The target is an Mlp-like protein from Mesangiospermae.

Target sequence: MGRLEVEVETKSSADKIWEAIKETPTLFPKIFPDRYKSVEVLEGDGKNVGSVLLMNFVESTPGVTFSKDRIDEADEATKSLAYTVIEGEILAVYTTFKAKLQVVPKGDGSLVKWSLEYEKANEEVPEPNFIKDFATQTFKGLDAHFQN

Starting nanobody, numbered sequentially along the chain: EVQLVESGGGLVQPGGSLRLSCAASGFTDNSFYEIHWVRRAPGKGEELVARIFPYTGYTYYADSVKGRFTISADISKNTAYLQMNSLRVEDTAVYYCARIDLGDITFTPGNWFAHWGQGTLVTVSS

The two are predicted to dock like this:
């Protein structure tokens, strides 16, 4: 069982960042049109535990075409969210792929703490370091959206 | 120095077949990469035709070529292939292969780092 962590400082408040994360289905395709064709809610309301989101990536995206992400934990008071990829190409490489985040106030802005727990399909699979950049650019992109 | 060399293009009649090859050299030996076939026809932008992740064998095809084209890879020869059957006039294009090393990706919105070949021309005409 492997683990990666990244922390991303934002200039936007924790409330703004948290609300943007909760609006993934409507907001992410608009902010990241070069990444997502669409994000659909397959089960639930897309925000509460048990919800399933279908992330449809643009066709040129290396490594993936889609993922289905299930929300495992959601806590408004702590601005924390946990989710698991339950279907998608990434699972052929990482048989377990579970992420958690928490948005914490920091000064006038915020700090997004993001982590991944994963299991490699075999010993030759590299650590998924690419996901650190992916996560960092996600939260930096949300921040930039509010600053312009 | 890394290189990708496409071959196998040419002139073919509608309904015919061609097999394109993409030979890689100079890359670090690993299986954590993708190969993409992209084509550019006159009056059109670039179209992703097919891709393969050789590590898993996972493939993707554009709707325009499904059932007619097959992508494959031979990791031991560092070569990927595109088998093109039932060719149509609208398949006429320059075909490029691209390699994306997934361990080396610098992810920014709208910007993917890849190595490209020089392209091979496929002409489908009577």
């Amino acid at each position: 069982m492997g683990r990666l962590e990244v922390e991303v400082e934002t200039k936007s408040s924790a409330d703004k960042i948290w609300e943007a994360i909760k609006e993934t289905p409507t907001l992410f395709p608009k902010i990241f049109p070069d990444r997502y064709k669409s994000v659909e809610v397959l089960e639930g309301d897309g925000k509460n535990v048990g919800s399933v989101l279908l992330m449809n990536f643009v066709e040129s995206t290396p490594g993936v075409t889609f993922s289905k992400d299930r929300i495992d934990e959601a806590d408004e008071a702590t601005k924390s969210l946990a989710y698991t990829v339950i279907e998608g190409e990434i699972l052929a490489v990482y048989t377990t792929f579970k992420a958690k985040l928490q948005v914490v106030p920091k000064g006038d802005g915020s700090l997004v703490k993001w982590s991944l727990e994963y299991e490699k399909a075999n010993e030759e699979v590299p650590e998924p370091n690419f996901i650190k950049d992916f996560a960092t650019q996600t939260f930096k992109g949300l921040d930039a959206h509010f600053q312009n | 120095e890394v290189q990708l060399v496409e071959s196998g293009g040419g002139l073919v009649q509608p309904g015919g077949s061609l097999r394109l090859s993409c030979a890689a050299s100079g890359f670090t030996d690993n299986s954590f990469y993708e190969i993409h076939w992209v084509r550019r026809a006159p009056g059109k932008g670039e179209e992703l035709v097919a891709r393969i992740f050789p590590y898993t064998g996972y493939t993707y095809y554009a709707d325009s070529v499904k059932g007619r084209f097959t992508i494959s890879a031979d990791i031991s020869k560092n070569t990927a292939y595109l088998q093109m059957n039932s060719l149509r006039v609208e398949d006429t294009a320059v075909y490029y292969c691209a390699r994306i090393d997934l361990g080396d990706i610098t992810f920014t919105p709208g910007n993917w780092f890849a190595h490209w070949g020089q392209g091979t021309l496929v002409t489908v005409s009577s």

All structures here are computed, and every gain, loss or neutral effect is a prediction rather than a measurement.

The first round, Phe32→Trp + Arg51→Tyr, is predicted to weaken binding. It enlarges an aromatic side chain in CDR1 and removes a positive charge from CDR2. Neither the starting design nor the variant can be placed reliably on the target, so contacts cannot explain the difference. The starting design remains the parent, the best design so far and the basis of the next round.

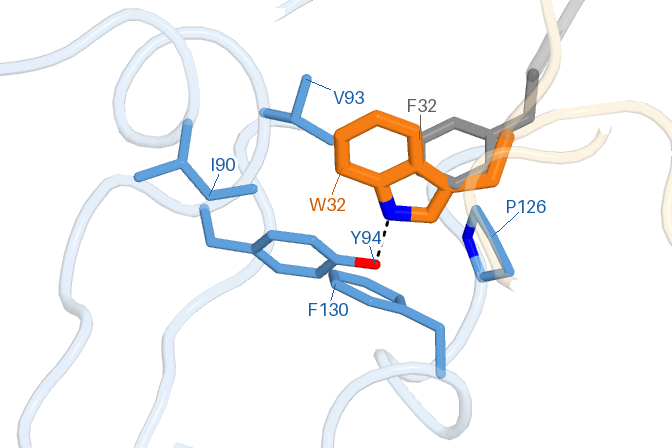
Phe32→Trp is shown with target Val93, Tyr94 and Pro126, with the old side chain gray, the new one orange and target residues blue. These views use one predicted model apiece and draw its polar contacts as dashes; the text counts only contacts that most of the models share.

Glu34→Phe + Arg51→Gln + Phe107→Arg, one mutation in each CDR, also gives a predicted loss. Two charged side chains become neutral, and a CDR3 ring gives way to a cation. With the binding geometry still uncertain, the loss has no structural explanation, and the parent is kept.

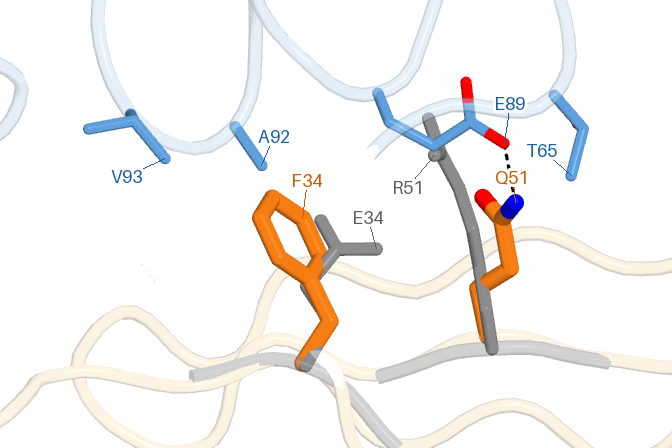
Arg51→Gln + Glu34→Phe is shown with target Thr65, Glu89 and Val93, with the parent laid onto the variant's pose.

Ser31→Lys + Ile105→Leu + Phe107→Tyr is predicted to strengthen binding greatly, and the nanobody now adopts a defined pose. In CDR1, Lys31 forms a salt bridge with target Glu124, which a neutral serine could not do. In CDR3, Leu105 lies against the hydrophobic target residues Pro62 and Phe130. Binder Tyr107, which adds a hydroxyl to the former ring, hydrogen-bonds to target Asp34 and rests against target Arg35 and Gln137. Each side chain appears suited to its surroundings, but their contributions cannot be separated. All three are carried forward.

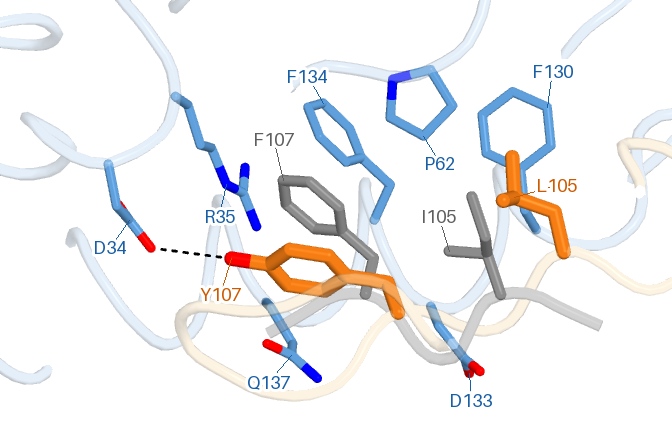
Phe107→Tyr + Ile105→Leu is shown with target Asp34, Arg35, Pro62, Phe130 and Gln137.

On this new parent, Phe53→Ile + Leu105→Phe + Gly110→Asn leaves predicted binding about the same. CDR2 residue 53 shifts from target Val93 to Gly63. In CDR3, Phe105 keeps target Phe130 but not Pro62, and Asn110 lacks the backbone hydrogen bond that glycine makes to target Asp34. Elsewhere, binder His36 gains target Ser60 and binder Leu102 gains target Val93 and Pro126, while binder Tyr55, Tyr107 and Trp112 lose interactions. These changes may roughly cancel, and the mutations are not retained.

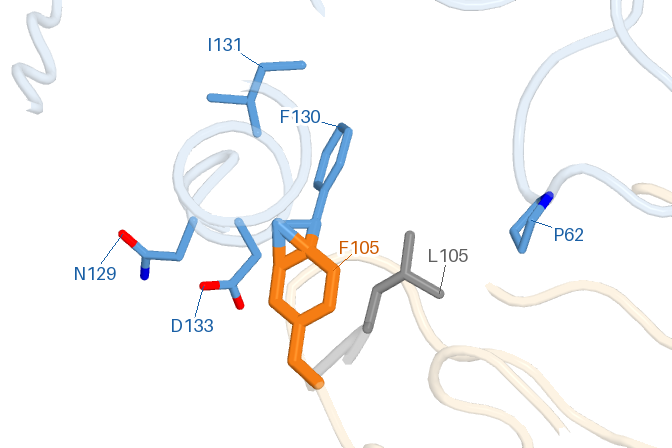
Leu105→Phe is shown with target Pro62, Asn129 and Phe130.

With Asp104→Glu + Leu105→Met, both in CDR3, the modelled interface improves. Neither acidic side chain at binder position 104 makes a persistent target contact, and Met105 retains target Phe130 while giving up Pro62. The new contacts come from binder Leu102, which now meets target Tyr94, Pro126 and Phe130. A flexible, unbranched methionine may let the loop settle more closely onto this hydrophobic surface, although an indirect effect of the longer glutamate is also possible. This variant becomes the parent.

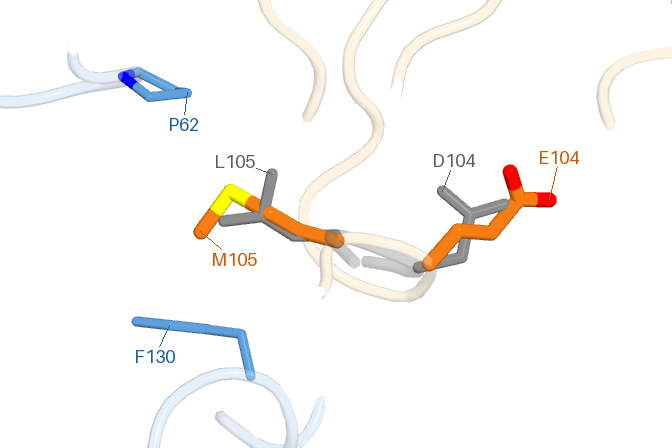
Leu105→Met + Asp104→Glu is shown with target Pro62 and Phe130.

The next round, Lys31→Ile + Tyr55→His + Pro109→Ile, is predicted to impair binding severely. In the parent, Lys31 pairs with target Glu124, Tyr55 in CDR2 contacts target Val93 and hydrogen-bonds to Asn122, and Pro109 in CDR3 meets target Gln137. Isoleucine cannot form the salt bridge, histidine has less reach than tyrosine, and removing proline may loosen the loop. Any of these could matter, but the variant has no reliable pose to inspect and is set aside.

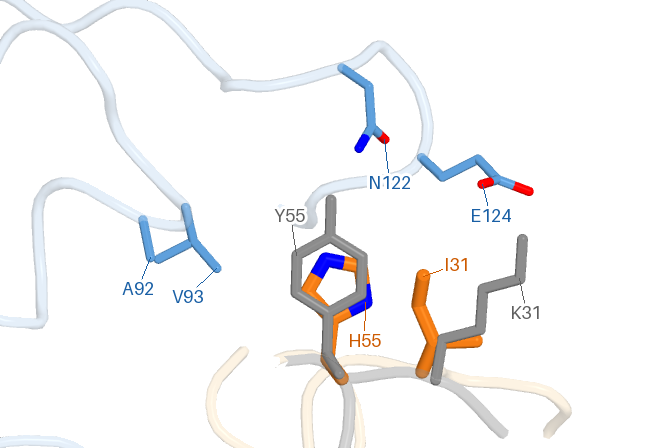
Tyr55→His + Lys31→Ile is laid onto the parent's pose, beside target Val93, Asn122 and Glu124.

Glu34→Leu + Leu102→Tyr + Gly110→Asn brings a large predicted loss, leaving no well-defined complex. The parent's Glu34, in CDR1, touches target Pro62 and hydrogen-bonds to the backbone of target Gly63, a bond that a leucine side chain cannot make. Tyrosine may also be too bulky for the site that binder Leu102 occupies among target Tyr94, Pro126 and Phe130. Gly110→Asn appeared earlier in a neutral combination, which directs suspicion toward the other two mutations without settling the matter. The parent stands.

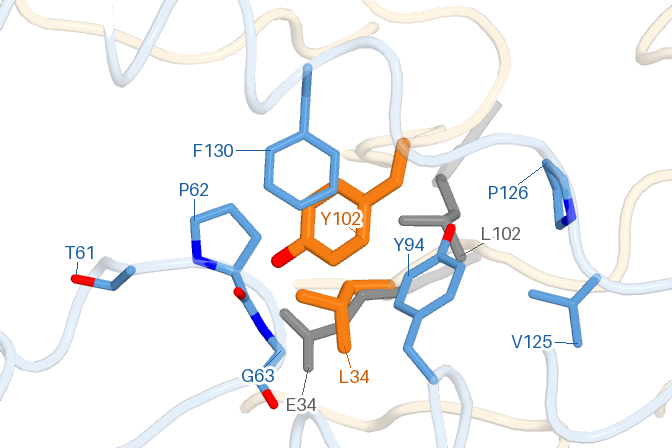
Leu102→Tyr + Glu34→Leu is laid onto the parent's pose, beside target Pro62, Gly63, Tyr94 and Pro126.

Phe32→Trp + Thr106→Asn + Tyr107→His is expected to hurt binding substantially. The parent's Phe32 fits against target Val93, Glu124, Val125 and Pro126, where a larger indole may be hard to accommodate. In CDR3, Thr106 only grazes target Asp133, whereas Tyr107 hydrogen-bonds to target Asp34 and Arg35 and contacts Phe134 and Gln137 on a target helix. Histidine may be too short to span that site. These remain inferences, since the variant's placement is uncertain, and none of the mutations is kept.

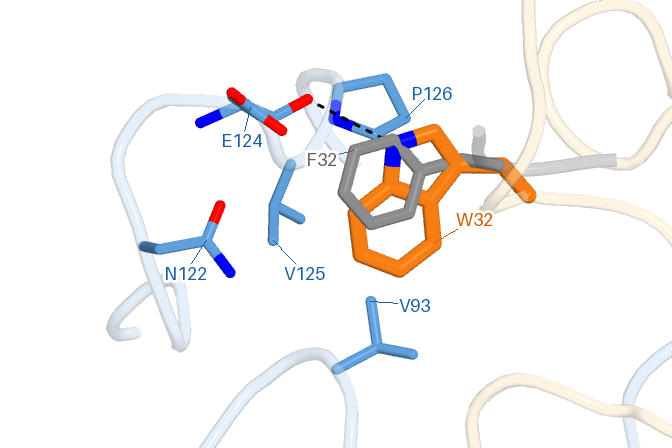
Phe32→Trp is shown with target Val93, Glu124, Val125 and Pro126.

The CDR3 pair Tyr107→Phe + Trp112→Tyr is predicted to weaken binding. Without its hydroxyl, residue 107 loses the hydrogen bonds to target Asp34 and Arg35 and lies against target Thr61, Phe130 and Phe134. Binder Trp112 bridges target Pro62, Phe130 and Phe134, but the smaller tyrosine reaches only Thr61 and Pro62. Binder Arg51 also loses its bond to the target Glu59 backbone. Aromatic character alone therefore seems insufficient to preserve this arrangement, and the parent is retained.

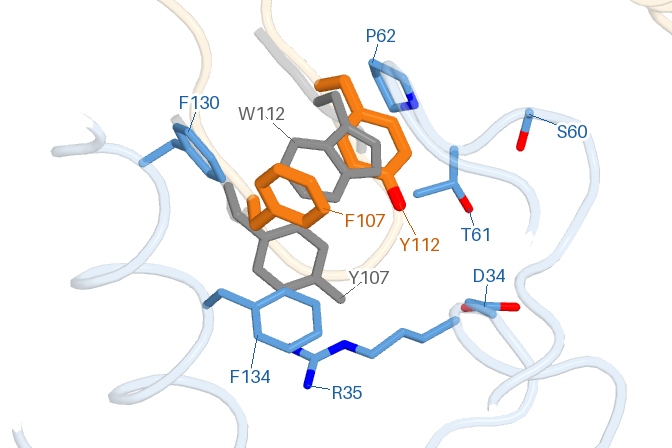
Tyr107→Phe + Trp112→Tyr is shown with target Asp34, Arg35, Pro62, Phe130 and Phe134.

With Asp29→Phe + Gly103→Ser + Met105→Ala, the modelled interface deteriorates sharply. CDR1 residue 29 goes from brushing target Pro126 to making no lasting contact, while Ser103 in CDR3 now rests against that proline. Binder Ala105 only skims target Asn129 and Phe130. Elsewhere, binder Phe32 loses target Val93 and binder His36 gains target Ser60. The reduced hydrophobic packing plausibly outweighs the added contacts, and the variant is dropped.

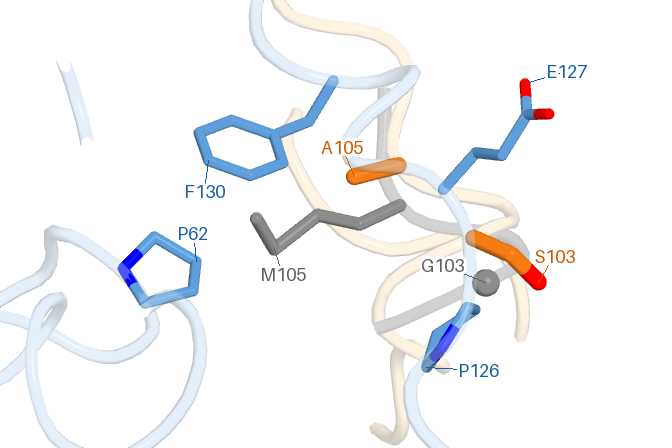
Met105→Ala + Gly103→Ser is shown with target Pro62, Pro126 and Phe130.

Met105→Ile + Tyr107→Phe, which restores two starting residues in CDR3, produces a large predicted loss and is not adopted. The pose becomes uncertain again, even with binder Lys31 present. Phenylalanine has no hydroxyl to offer target Asp34 and Arg35, and β-branched isoleucine may fit less readily against target Phe130. The earlier Tyr107→Phe variant kept a defined pose, suggesting that Ile105 contributes here, although that variant also differed at position 112.

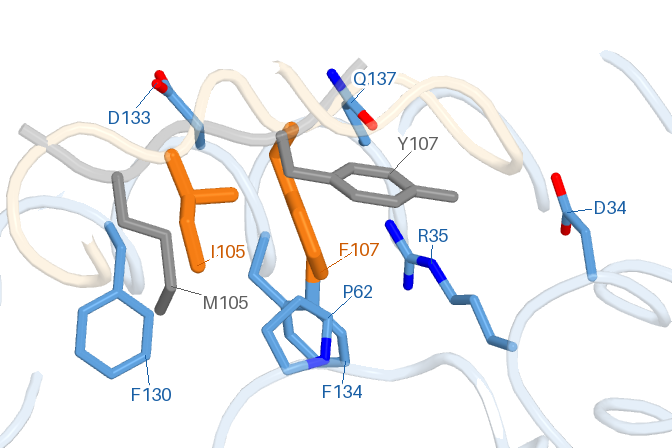
Tyr107→Phe + Met105→Ile is shown with target Asp34, Arg35, Phe130 and Phe134.

Phe53→Leu + Tyr58→Asn + Trp112→Tyr is predicted to impair binding greatly. In the parent's CDR2, Phe53 contacts target Val93 and Tyr58 contacts target Glu89, while Trp112 in CDR3 covers target Pro62, Phe130 and Phe134. Each mutation replaces an aromatic residue with a smaller one, so packing is probably reduced at several sites at once. No dependable pose emerges to confirm this, and the parent is unchanged.

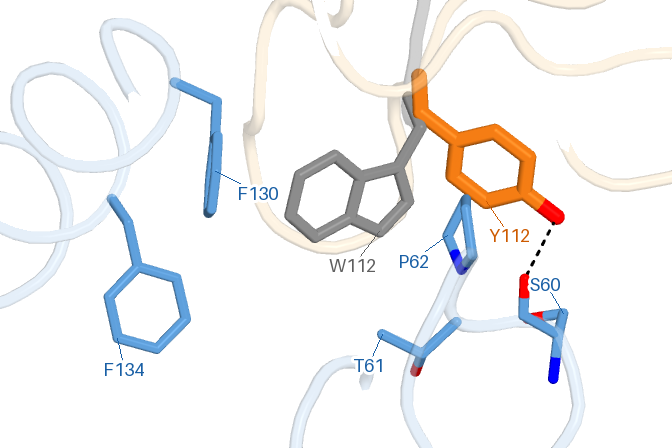
Trp112→Tyr is shown with target Pro62, Phe130 and Phe134.

For Asp29→Phe + Ile100→Val + Met105→Ala, the predicted loss is again large. Binder Asp29 is peripheral, but in CDR3, Ile100 and Met105 lie against target Pro62 and Phe130, respectively. Shortening both may leave this hydrophobic patch poorly covered, though the variant cannot be positioned with confidence. Both rounds containing Met105→Ala also contain Asp29→Phe, so the alanine cannot be singled out. The parent is kept.

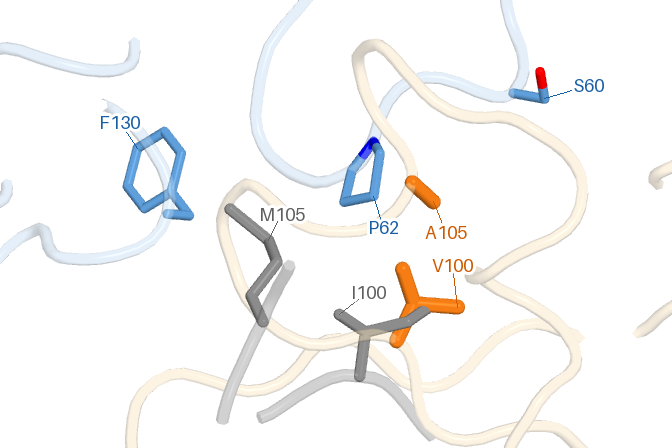
Met105→Ala + Ile100→Val is laid onto the parent's pose, beside target Ser60, Pro62 and Phe130.

Tyr55→Arg + Thr56→Met + Thr106→Leu is expected to hurt binding severely. In CDR2, Arg55 forms a salt bridge with target Glu124 and Met56 makes firmer contact with target Ala92, while residue 106 in CDR3 stays marginal to target Asp133. However, the tyrosine's contact with target Val93 and its hydrogen bond to Asn122 disappear, and binder Phe32 also loses Val93. A new charge pair apparently does not compensate for the lost aromatic packing and hydrogen bond. The variant is discarded.

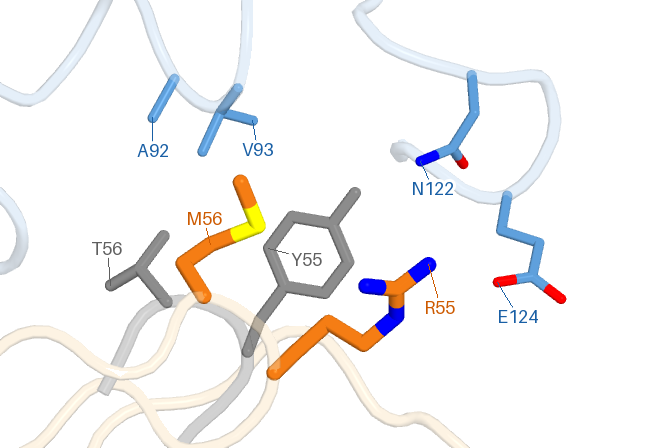
Tyr55→Arg + Thr56→Met is shown with target Ala92, Val93, Asn122 and Glu124.

Under Phe32→Met + Trp112→Tyr, the modelled interface deteriorates. In CDR1, Met32 preserves contact with target Val93, Val125 and Pro126 but not Glu124. In CDR3, Tyr112 again meets target Thr61 and Pro62 and misses Phe130 and Phe134. Binder Leu102 loses its hydrophobic contacts, while framework Leu48 gains target Ser60. The repeated pattern suggests that tyrosine cannot match the span of tryptophan, although that mutation is never tested alone. The parent stays.

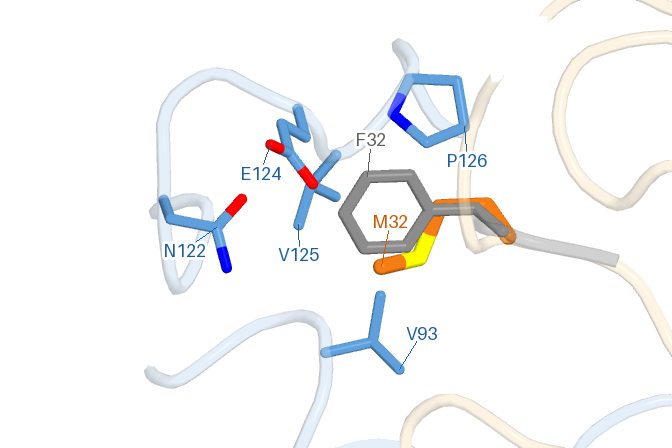
Phe32→Met is shown with target Val93, Glu124, Val125 and Pro126.

Arg51→Tyr + Tyr107→His + Trp112→Leu is predicted to weaken binding greatly. The parent's Arg51, in CDR2, hydrogen-bonds to the target backbone at Glu59, Thr61 and Val64, a network that a single tyrosine hydroxyl is unlikely to reproduce. The CDR3 mutations shrink the side chains that reach target Asp34 and Arg35 and cover the Phe130 and Phe134 patch. All three may contribute, but the variant's geometry is unresolved, and it is not carried forward.

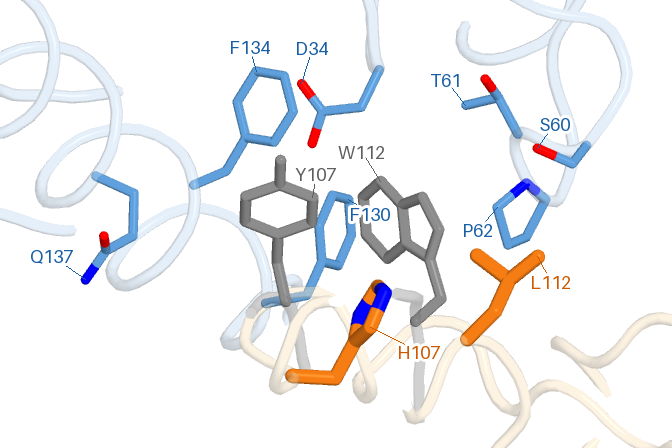
Trp112→Leu + Tyr107→His is laid onto the parent's pose, beside target Asp34, Pro62, Phe130 and Phe134.

The best design overall comes from the fifth round and differs from the start by Ser31→Lys + Asp104→Glu + Ile105→Met + Phe107→Tyr. Its predicted gain over the start is large, and its interface is modelled with moderate confidence.

Final sequence: EVQLVESGGGLVQPGGSLRLSCAASGFTDNKFYEIHWVRRAPGKGEELVARIFPYTGYTYYADSVKGRFTISADISKNTAYLQMNSLRVEDTAVYYCARIDLGEMTYTPGNWFAHWGQGTLVTVSS

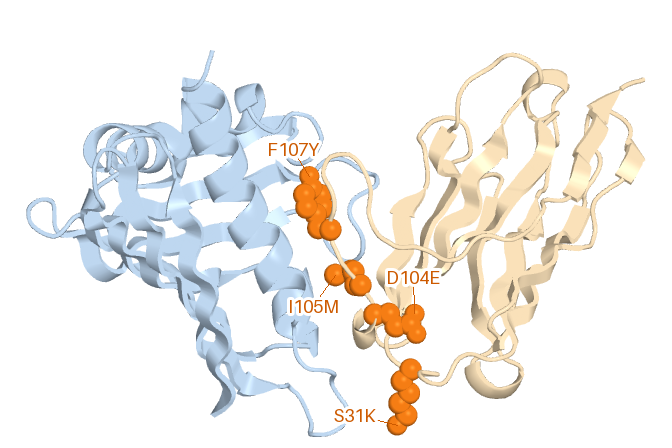
The final complex is shown with the target pale blue, the binder pale orange and the side chains that differ from the start as orange spheres.

Against this target, the predictions favor broad hydrophobic coverage of two adjoining patches. CDR3 covers target Pro62, Phe130 and Phe134 using aliphatic Ile100 and Leu102, the large ring of Trp112, and a sizeable hydrophobic residue without β-branching at 105, methionine in the best design. The binder's aromatic Phe32, Phe53 and Tyr55 gather around target Val93. Alongside these patches, the favored polar contacts are binder Lys31 with target Glu124, binder Tyr55 with target Asn122, binder Tyr107 with target Asp34 and Arg35, and binder Glu34 and Arg51 with the backbone of the target loop from Glu59 to Val64.

The predictions disfavor combinations that shrink the aromatic side chains at binder positions 107 and 112, place alanine or isoleucine at 105, enlarge Phe32 or Leu102, or remove the side-chain groups that make those polar contacts. Because every round changes several residues, these preferences are inferred from combinations rather than established position by position.